Client: My target is a MarR family transcriptional regulator from Actinomycetes. What is the site like?

Consultant: It is mostly helical, with a few loop residues. Arginines are plentiful, alongside nonpolar leucine, valine, alanine and proline side chains.

Client: Here is the target sequence: MSTSDTDGLLAEQLLRLTRRLHRIQKRHLEPIGITPAQSRLLRTLAHYETPPRMADLAQRLEVVPRAVTSLVDALEASGRVRRAPDPTNRRVIRIELTDGGHEALRELRGARRAAAEDILAPLDTAQRTQLGGLLDALFEAPESRPC

And here is the starting minibinder, 92 residues long: SYLFDRLPPEDLRALRAYMDEALRIVRDYRRNPGADRDAFEEAVDDIIERAFFYGSSAFIELVDYQIQRSSGFDREAARHLYSMALDVKLFF

Folding the sequences together gives this model.
């Protein structure tokens, strides 16, 4: 088997792993009652020290504003976020985490750990260590830095 | 103006074809409560990934446009596809 054939097979396996990760994560989020996209919005929102506007979220997530509206509507309906007017400009709407949103974030961390364990379950400790080393090598590859 | 209208005509035709194929699968799934969920999601996710080659934001916008021009069962199927496409885009 040539190196070129091995690279083609690995590329397909990486694609299959990505699809499997997506499916497993989605299943672990279902008991919490949120979708992967909603989870991403909540986690993104948690990084802001002050509540962001809808436009700030759209820019950060690289989606059109209507996609953010759809996600916020769903999360607001389930009591995880709320729209709040800016105290100094009532025309500006900011998105806040509620107590339910903070609880959801705690549950999300547990779900992500459970999903990771599901993916890694077929591997023993030595194999997990080897995989970690290989992934480190991939992430050490040239970043967005020039040169 | 729409992001998908900025695409070359052949690319827009490909995006629309992927959307139509995905919608057929979604409609079939929604009509059959006992259908295999894993097979369904795998098939639609594969189409979404192929569509994303032409622009993920453009594809999601196209599906959103389809939601707005449909009603009843067809609208719910389009909403289902839209949610799946957002999940794929925002997975990480």
């Amino acid at each position: 088997m040539s190196t070129s054939d091995t690279d083609g097979l690995l590329a397909e396996q990486l694609l299959r792993l990505t699809r499997r990760l997506h499916r497993i994560q989605k299943r672990h989020l279902e008991p919490i009652g949120i979708t992967p996209a909603q989870s991403r919005l909540l986690r993104t929102l948690a990084h802001y020290e002050t509540p962001p506007r809808m436009a700030d979220l759209a820019q950060r997530l690289e989606v059109v504003p209507r996609a953010v509206t759809s996600l916020v509507d769903a999360l607001e309906a389930s009591g995880r976020v709320r729209r709040a007017p800016d105290p100094t400009n009532r025309r500006v709407i900011r998105i806040e985490l509620t107590d339910g949103g903070h609880e959801a974030l705690r549950e999300l961390r547990g779900a992500r750990r459970a999903a990771a364990e599901d993916i890694l379950a077929p591997l023993d400790t030595a194999q997990r260590t080897q995989l970690g080393g290989l992934l480190d090598a991939l992430f050490e590859a040239p970043e967005s830095r020039p040169c | 103006s729409y992001l998908f209208d900025r695409l070359p005509p052949e690319d827009l035709r490909a995006l629309r074809a992927y959307m139509d194929e995905a919608l057929r699968i979604v409609r079939d799934y929604r009509r059959n409560p006992g259908a295999d969920r894993d097979a369904f999601e795998e098939a639609v996710d594969d189409i979404i990934e192929r569509a994303f080659f032409y622009g993920s934001s453009a594809f999601i916008e196209l599906v959103d446009y389809q939601i707005q021009r449909s009603s009843g069962f067809d609208r719910e199927a389009a909403r289902h596809l839209y949610s799946m496409a957002l999940d794929v885009k925002l997975f990480f």

How are the candidates judged?

Consultant: Structures and outcomes alike are computed, with no lab measurement behind them. Each candidate is made from the template, the best design so far, and compared with it.

Client: Then take Phe91Val. In the binder's terminal loop, Phe91 rests against the target's Leu21, His22 and Gln25.

Consultant: Predicted affinity falls, so Phe91 stays. Valine only grazes the target's His22 and Arg40. Its short, branched side chain probably lacks the reach to engage this surface.

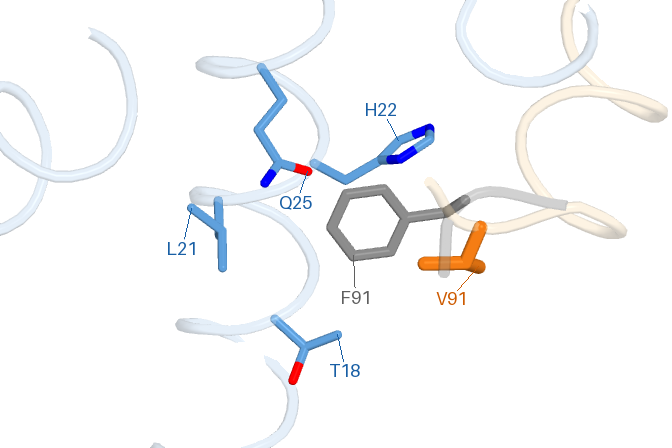
Phe91Val beside target Thr18, Leu21, His22 and Gln25, with the old side chain gray, the new one orange and target residues blue. Here and below, any dashes link polar atoms that lie close in one sampled model; only those that persist from model to model count as bonds in the text.

Client: What about Asp87Asn, in binder helix 4? The aspartate lies against the target's Pro36 and hydrogen-bonds to the backbone of its Ala37.

Consultant: There is a large fall in predicted affinity, and the template is unchanged. The binder can no longer be placed reliably, so there are no new contacts to describe. Asparagine is nearly the same size but neutral, which suggests that the charged carboxylate matters, perhaps as a stronger acceptor for a backbone NH.

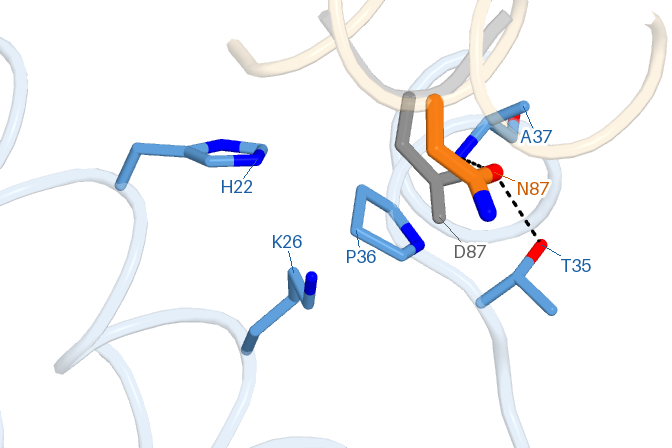
Asp87Asn with target His22, Lys26, Thr35, Pro36 and Ala37.

Client: Leu90Glu is on the same helix. The leucine sits among the target's Ala37, Arg40, Leu61 and Val63.

Consultant: Predicted affinity falls sharply, and leucine is retained. No trustworthy arrangement of the complex emerges. Although the target's Arg40 might seem a partner for glutamate, the other neighbors are nonpolar, and burying a charge among them is probably costly.

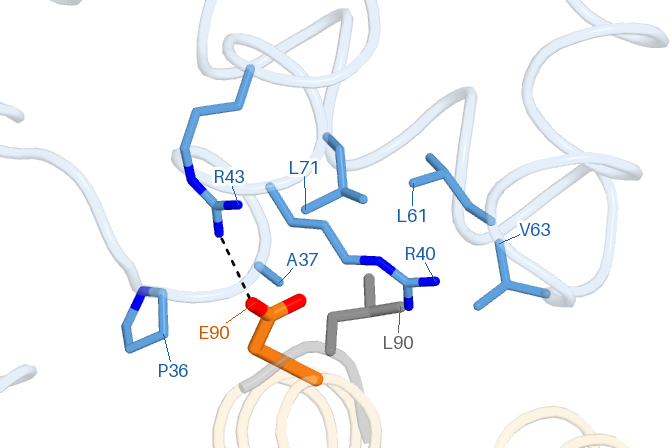
Leu90Glu among target residues including Ala37, Arg40, Leu61 and Val63.

Client: Arg37Glu reverses a charge in binder helix 2. The arginine forms a salt bridge with the target's Glu30, but also touches its like-charged Arg27.

Consultant: Predicted affinity holds steady, and the template keeps arginine. The new glutamate sits near the target's Glu30, so one repulsion seems to be traded for another. Elsewhere, binder Phe92 picks up contact with target Thr18.

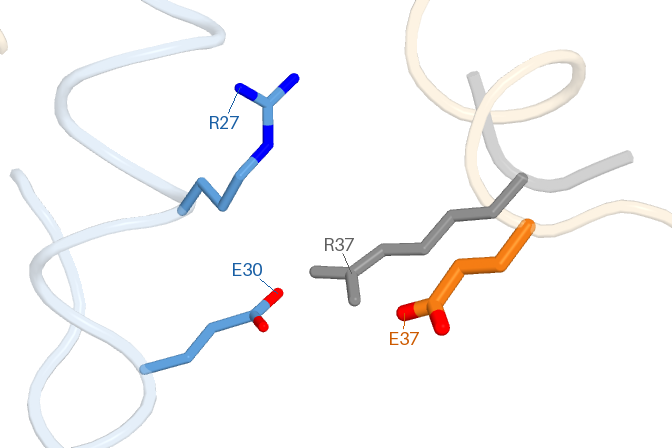
Arg37Glu with target Arg27 and Glu30.

Client: And Ala22Gly, in binder helix 1? That alanine has no consistent contact with the target.

Consultant: It leaves predicted affinity about the same and is not carried forward. Glycine makes no lasting contact either. It can destabilize a helix, but no such cost shows in this comparison.

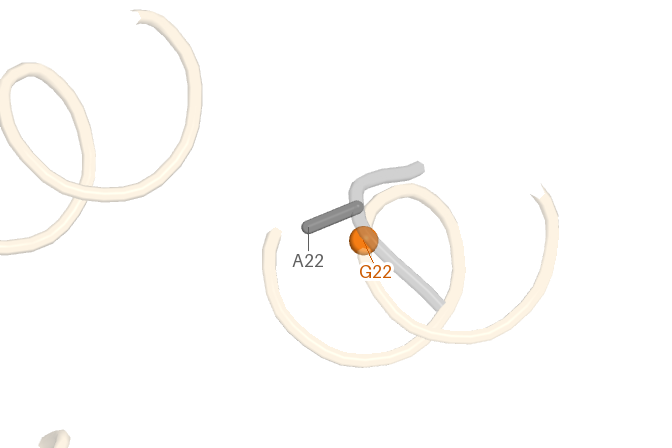
Ala22Gly, with no target residue close enough to be drawn.

Client: How does Asp87Gln do? It replaces the aspartate that meets the target's Pro36 and the backbone of Ala37.

Consultant: Predicted affinity falls steeply, so Asp87 remains. The model finds no dependable binding position. Glutamine is both neutral and longer, and probably cannot reproduce the aspartate's close fit to the target backbone.

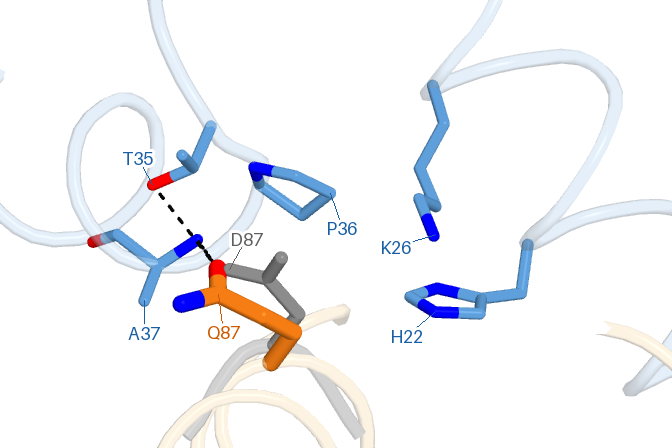
Asp87Gln with target His22, Lys26, Thr35, Pro36 and Ala37.

Client: Asp87Phe puts an aromatic ring at that same spot beside the target's Pro36 and Ala37. What happens?

Consultant: Predicted affinity again falls a long way, and the template stands. The geometry of this complex is uncertain too. Rings can stack on proline, but phenylalanine cannot replace the hydrogen bond and may be too bulky here.

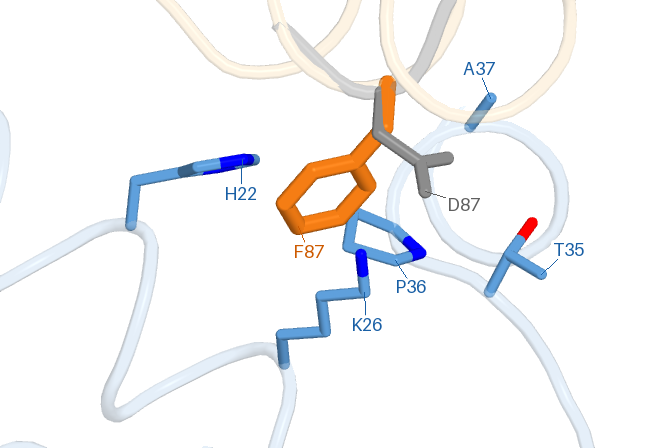
Asp87Phe laid onto the template's pose, with target His22, Lys26, Thr35, Pro36 and Ala37.

Client: Ser57Asn is in binder helix 3, where the serine just brushes the target's Glu62.

Consultant: Predicted affinity rises, and this candidate becomes the template. Asn57 hydrogen-bonds to the backbone of target Glu62 and lies against Val63 and Val64 in the same loop, although binder Asp64 loses its packing against target Arg66. The longer amide side chain appears to span a gap that serine leaves open.

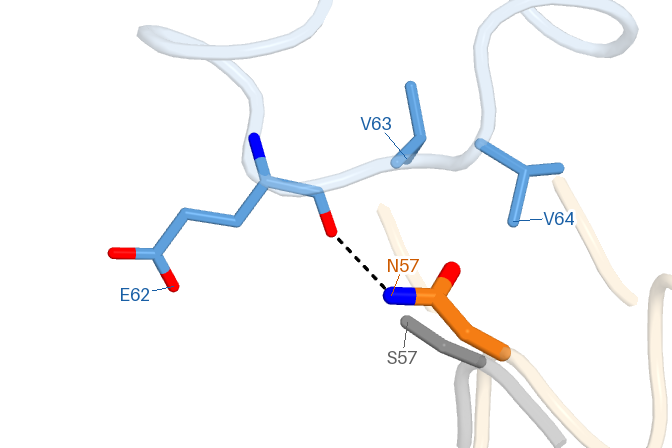
Ser57Asn beside target Glu62, Val63 and Val64.

Client: What of Phe91Glu? In this template, the binder's ring contacts the target's Leu21 and His22.

Consultant: The result is a rise in predicted affinity, so Glu91 joins Asn57 in the template. It forms a salt bridge with target Arg43, touches Pro36, and hydrogen-bonds through its own backbone to His22. Binder Phe92 now leans on that histidine, while binder Asp87 loses a hydrogen bond to target Thr35. Unlike valine, glutamate seems to make up for the missing ring by reaching new partners.

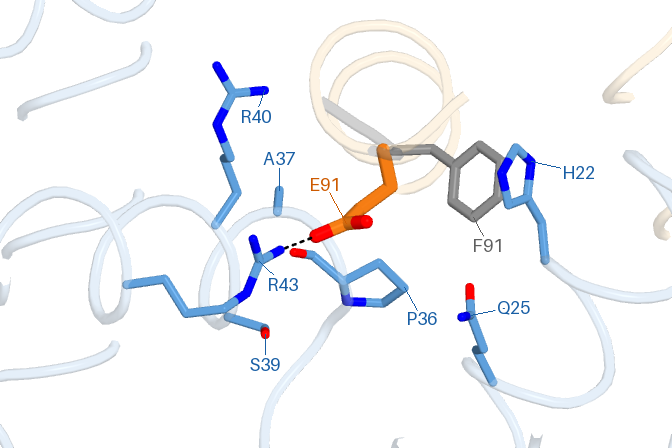
Phe91Glu with target residues including His22, Pro36, Arg40 and Arg43.

Client: Consider Glu41Asp + Ser83Leu + Asp87Trp + Phe92Ser. In binder helix 2, Glu41 pairs with the target's Lys26 and Arg27. In helix 4, Ser83 skims target Thr35, while Asp87 meets target Pro36 and Ala37 and forms a salt bridge with Lys26. In the loop, Phe92 rests on target His22.

Consultant: Predicted affinity falls heavily, and none of these mutations is kept. There is no reliable picture of the complex. Asp87Trp is a reasonable suspect, given the single mutations at that position, but this candidate cannot separate its effect from the others.

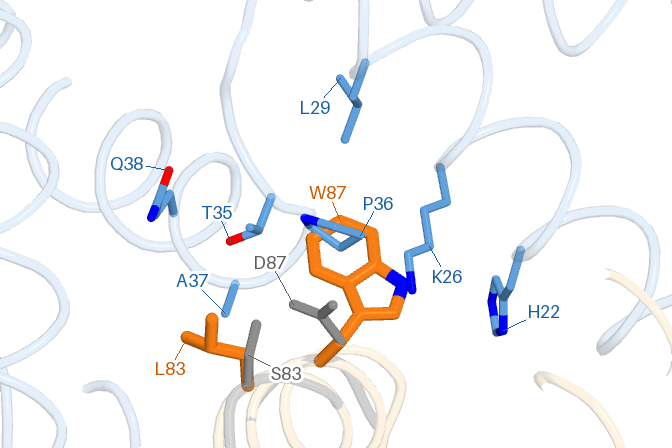
Asp87Trp + Ser83Leu laid onto the template's pose, with target residues including Lys26, Thr35, Pro36 and Ala37.

Client: Another combination is Glu42Asp + His80Gln + Glu91Trp + Phe92Asn. Binder Glu42, in helix 2, hardly reaches target Arg23, and His80, in helix 4, has no stable contact. Glu91 engages the target's His22, Pro36 and Arg43, and Phe92 rests on that same histidine.

Consultant: Predicted affinity rises, and the whole set enters the template. Asp42 forms a salt bridge with target Arg23, as does binder Asp38. Trp91 hydrogen-bonds to target His22 and lies against it and Gln25. Gln80 makes no steady contact, and Asn92 only grazes target Arg40. Meanwhile, target Lys26 loses its salt bridge with binder Asp87 and has the binder's like-charged Arg37 nearby. The charge pairing and the tryptophan contacts plausibly outweigh the losses, but no single mutation can take the credit.

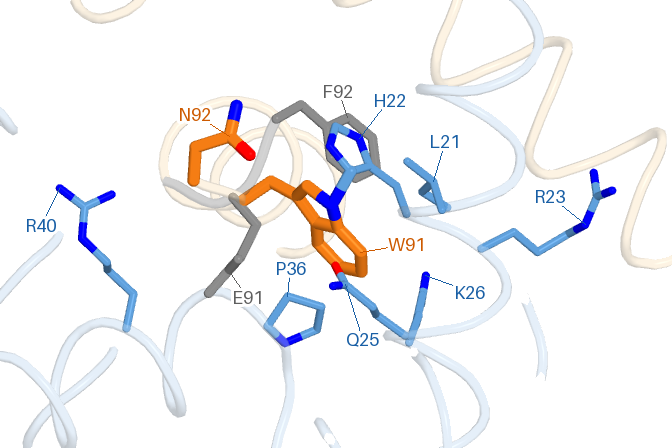
Glu91Trp + Phe92Asn with target residues including His22, Gln25 and Arg40.

Client: How about Leu86Arg? This leucine in binder helix 4 nestles against the target's Ala67 and Leu71.

Consultant: Predicted affinity falls far below the template's, so leucine stays. The binder has no convincing placement. Arginine probably spoils a nonpolar contact while bringing positive charge toward an already basic site.

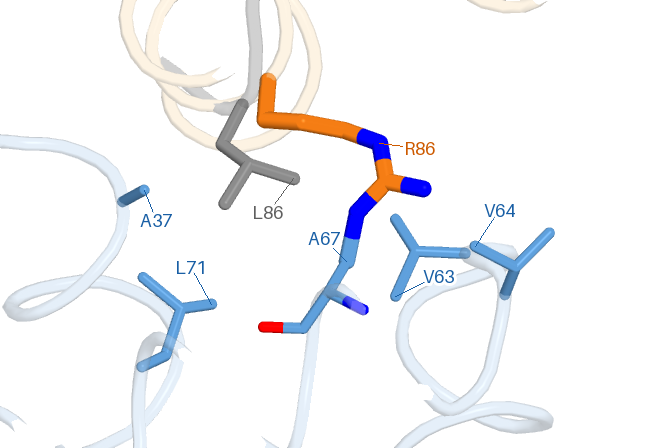
Leu86Arg with target Ala37, Val63, Val64, Ala67 and Leu71.

Client: Glu49Leu changes a residue in binder helix 2 that forms a salt bridge with the target's Arg19.

Consultant: Predicted affinity is essentially unchanged, and the template keeps glutamate. Leucine makes no persistent contact, while binder Asp64 gains packing against target Arg66. The salt bridge looks dispensable, perhaps because binder Asp46 also pairs with Arg19.

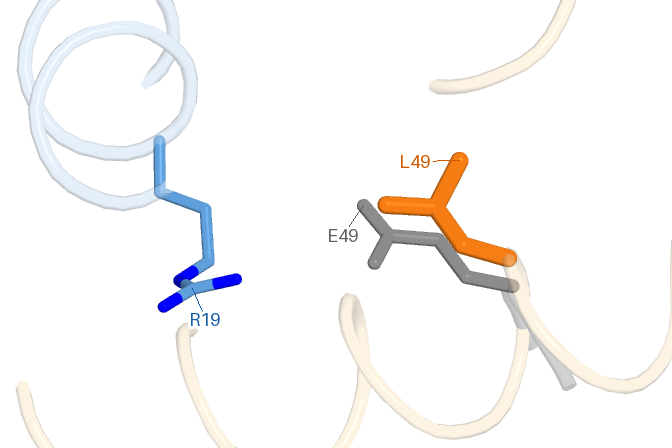
Glu49Leu beside target Arg19.

Client: And Asn57Trp? The binder's asparagine now hydrogen-bonds to the target backbone at Glu62 and Val64, and touches Val63 and Val64.

Consultant: A large fall in predicted affinity leaves Asn57 in place. Tryptophan keeps the bond to Glu62 and lies along all of those target residues, but lacks the bond to Val64. Binder Glu61 also loses contact with target Val64, and binder Lys89 loses its hydrogen bond to the Glu62 backbone. The bulky ring may disturb how its neighbors fit this loop.

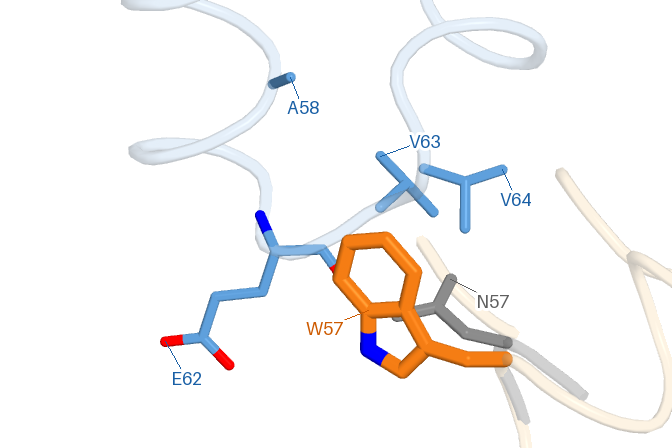
Asn57Trp with target Ala58, Glu62, Val63 and Val64.

Client: Asn92Gln lengthens the binder's terminal residue, which has only a glancing contact with target Arg40.

Consultant: Predicted affinity stays level, and the mutation is not adopted. Gln92 makes a backbone hydrogen bond to target Arg43, but the contacts do not explain why that brings no gain.

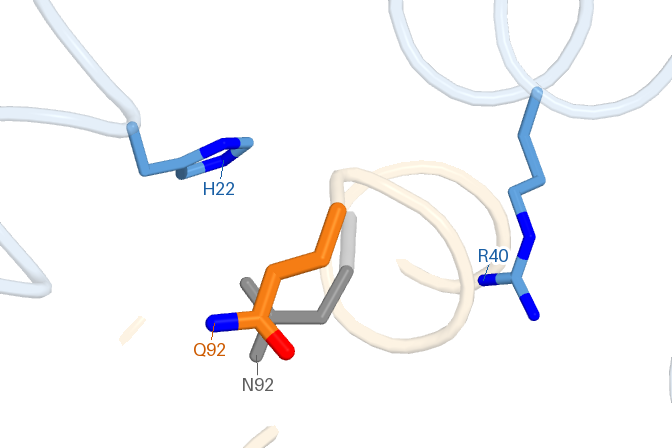
Asn92Gln with target His22 and Arg40.

Client: What about Asn32Asp + Arg37Glu + Ile60Leu + Ser83Glu? Asn32, in a binder loop, has no regular contact. Arg37 pairs with target Glu30, close to Lys26 and Arg27. Ile60, in helix 3, lightly touches target Val64, and Ser83 skims target Thr35.

Consultant: Predicted affinity falls, and the template stays as it is. Asp32 and Leu60 make no steady contact, Glu83 lies against target Thr35, and Glu37 sits near the like charge of target Glu30. Binder Glu41 loses its salt bridge to target Arg27, while binder Asp64 gains packing against target Arg66. Arg37Glu alone is neutral in the starting design, so the cause may lie in the other mutations, their combination or the changed template.

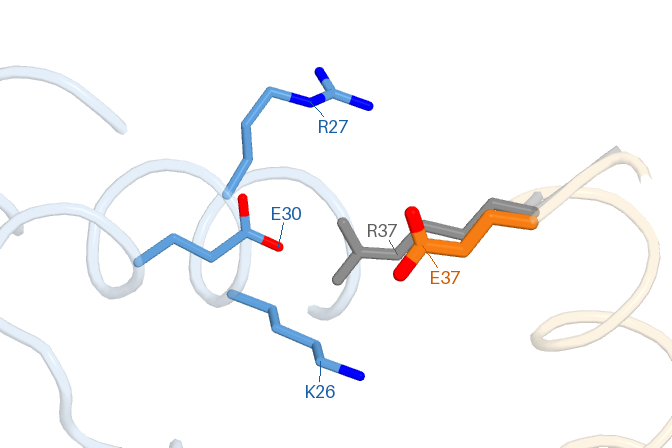
Arg37Glu with target Lys26, Arg27 and Glu30.

Client: Which design ranks highest overall?

Consultant: The one carrying Glu42Asp + Ser57Asn + His80Gln + Phe91Trp + Phe92Asn relative to the start. Its predicted affinity is far higher than the starting design's, and its interface is modelled with confidence.

Its sequence is: SYLFDRLPPEDLRALRAYMDEALRIVRDYRRNPGADRDAFEDAVDDIIERAFFYGSNAFIELVDYQIQRSSGFDREAARQLYSMALDVKLWN

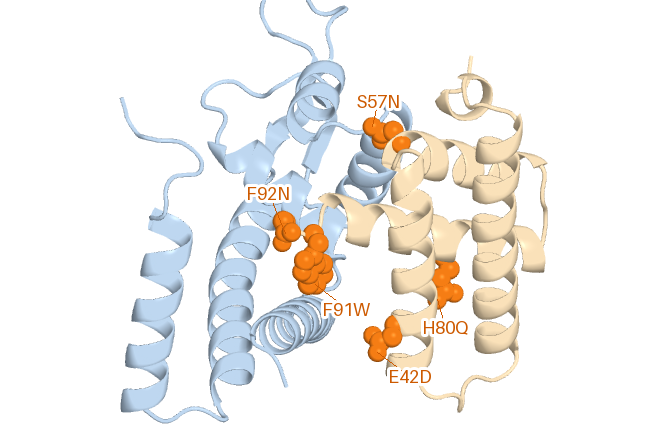
The whole final complex, with the target pale blue, the binder pale orange and side chains that differ from the start as orange spheres.

Client: So what does this target want from a binder?

Consultant: The predictions favor an interface anchored on binder helix 4. Leu86 and Leu90 supply nonpolar side chains for the target surface around Ala37, Leu61, Val63, Ala67 and Leu71, and Asp87 offers a short carboxylate to the backbone of target Ala37. At binder position 57, they favor asparagine, a compact amide that can hydrogen-bond to the target's loop backbone.

Binder position 91 appears to need a side chain with enough reach to find a partner: glutamate toward target Arg43, or tryptophan, seen only alongside other mutations, against target His22 and Gln25. Acidic residues at binder positions 38, 41, 42 and 46 complement the target's Arg19, Arg23, Lys26 and Arg27, although Glu49 seems optional and extra negative charge is no guarantee of a gain.

The predictions argue against arginine at binder position 86, glutamate at 90, amides or aromatic rings at 87, a bulky ring at 57 and a short side chain like valine at 91.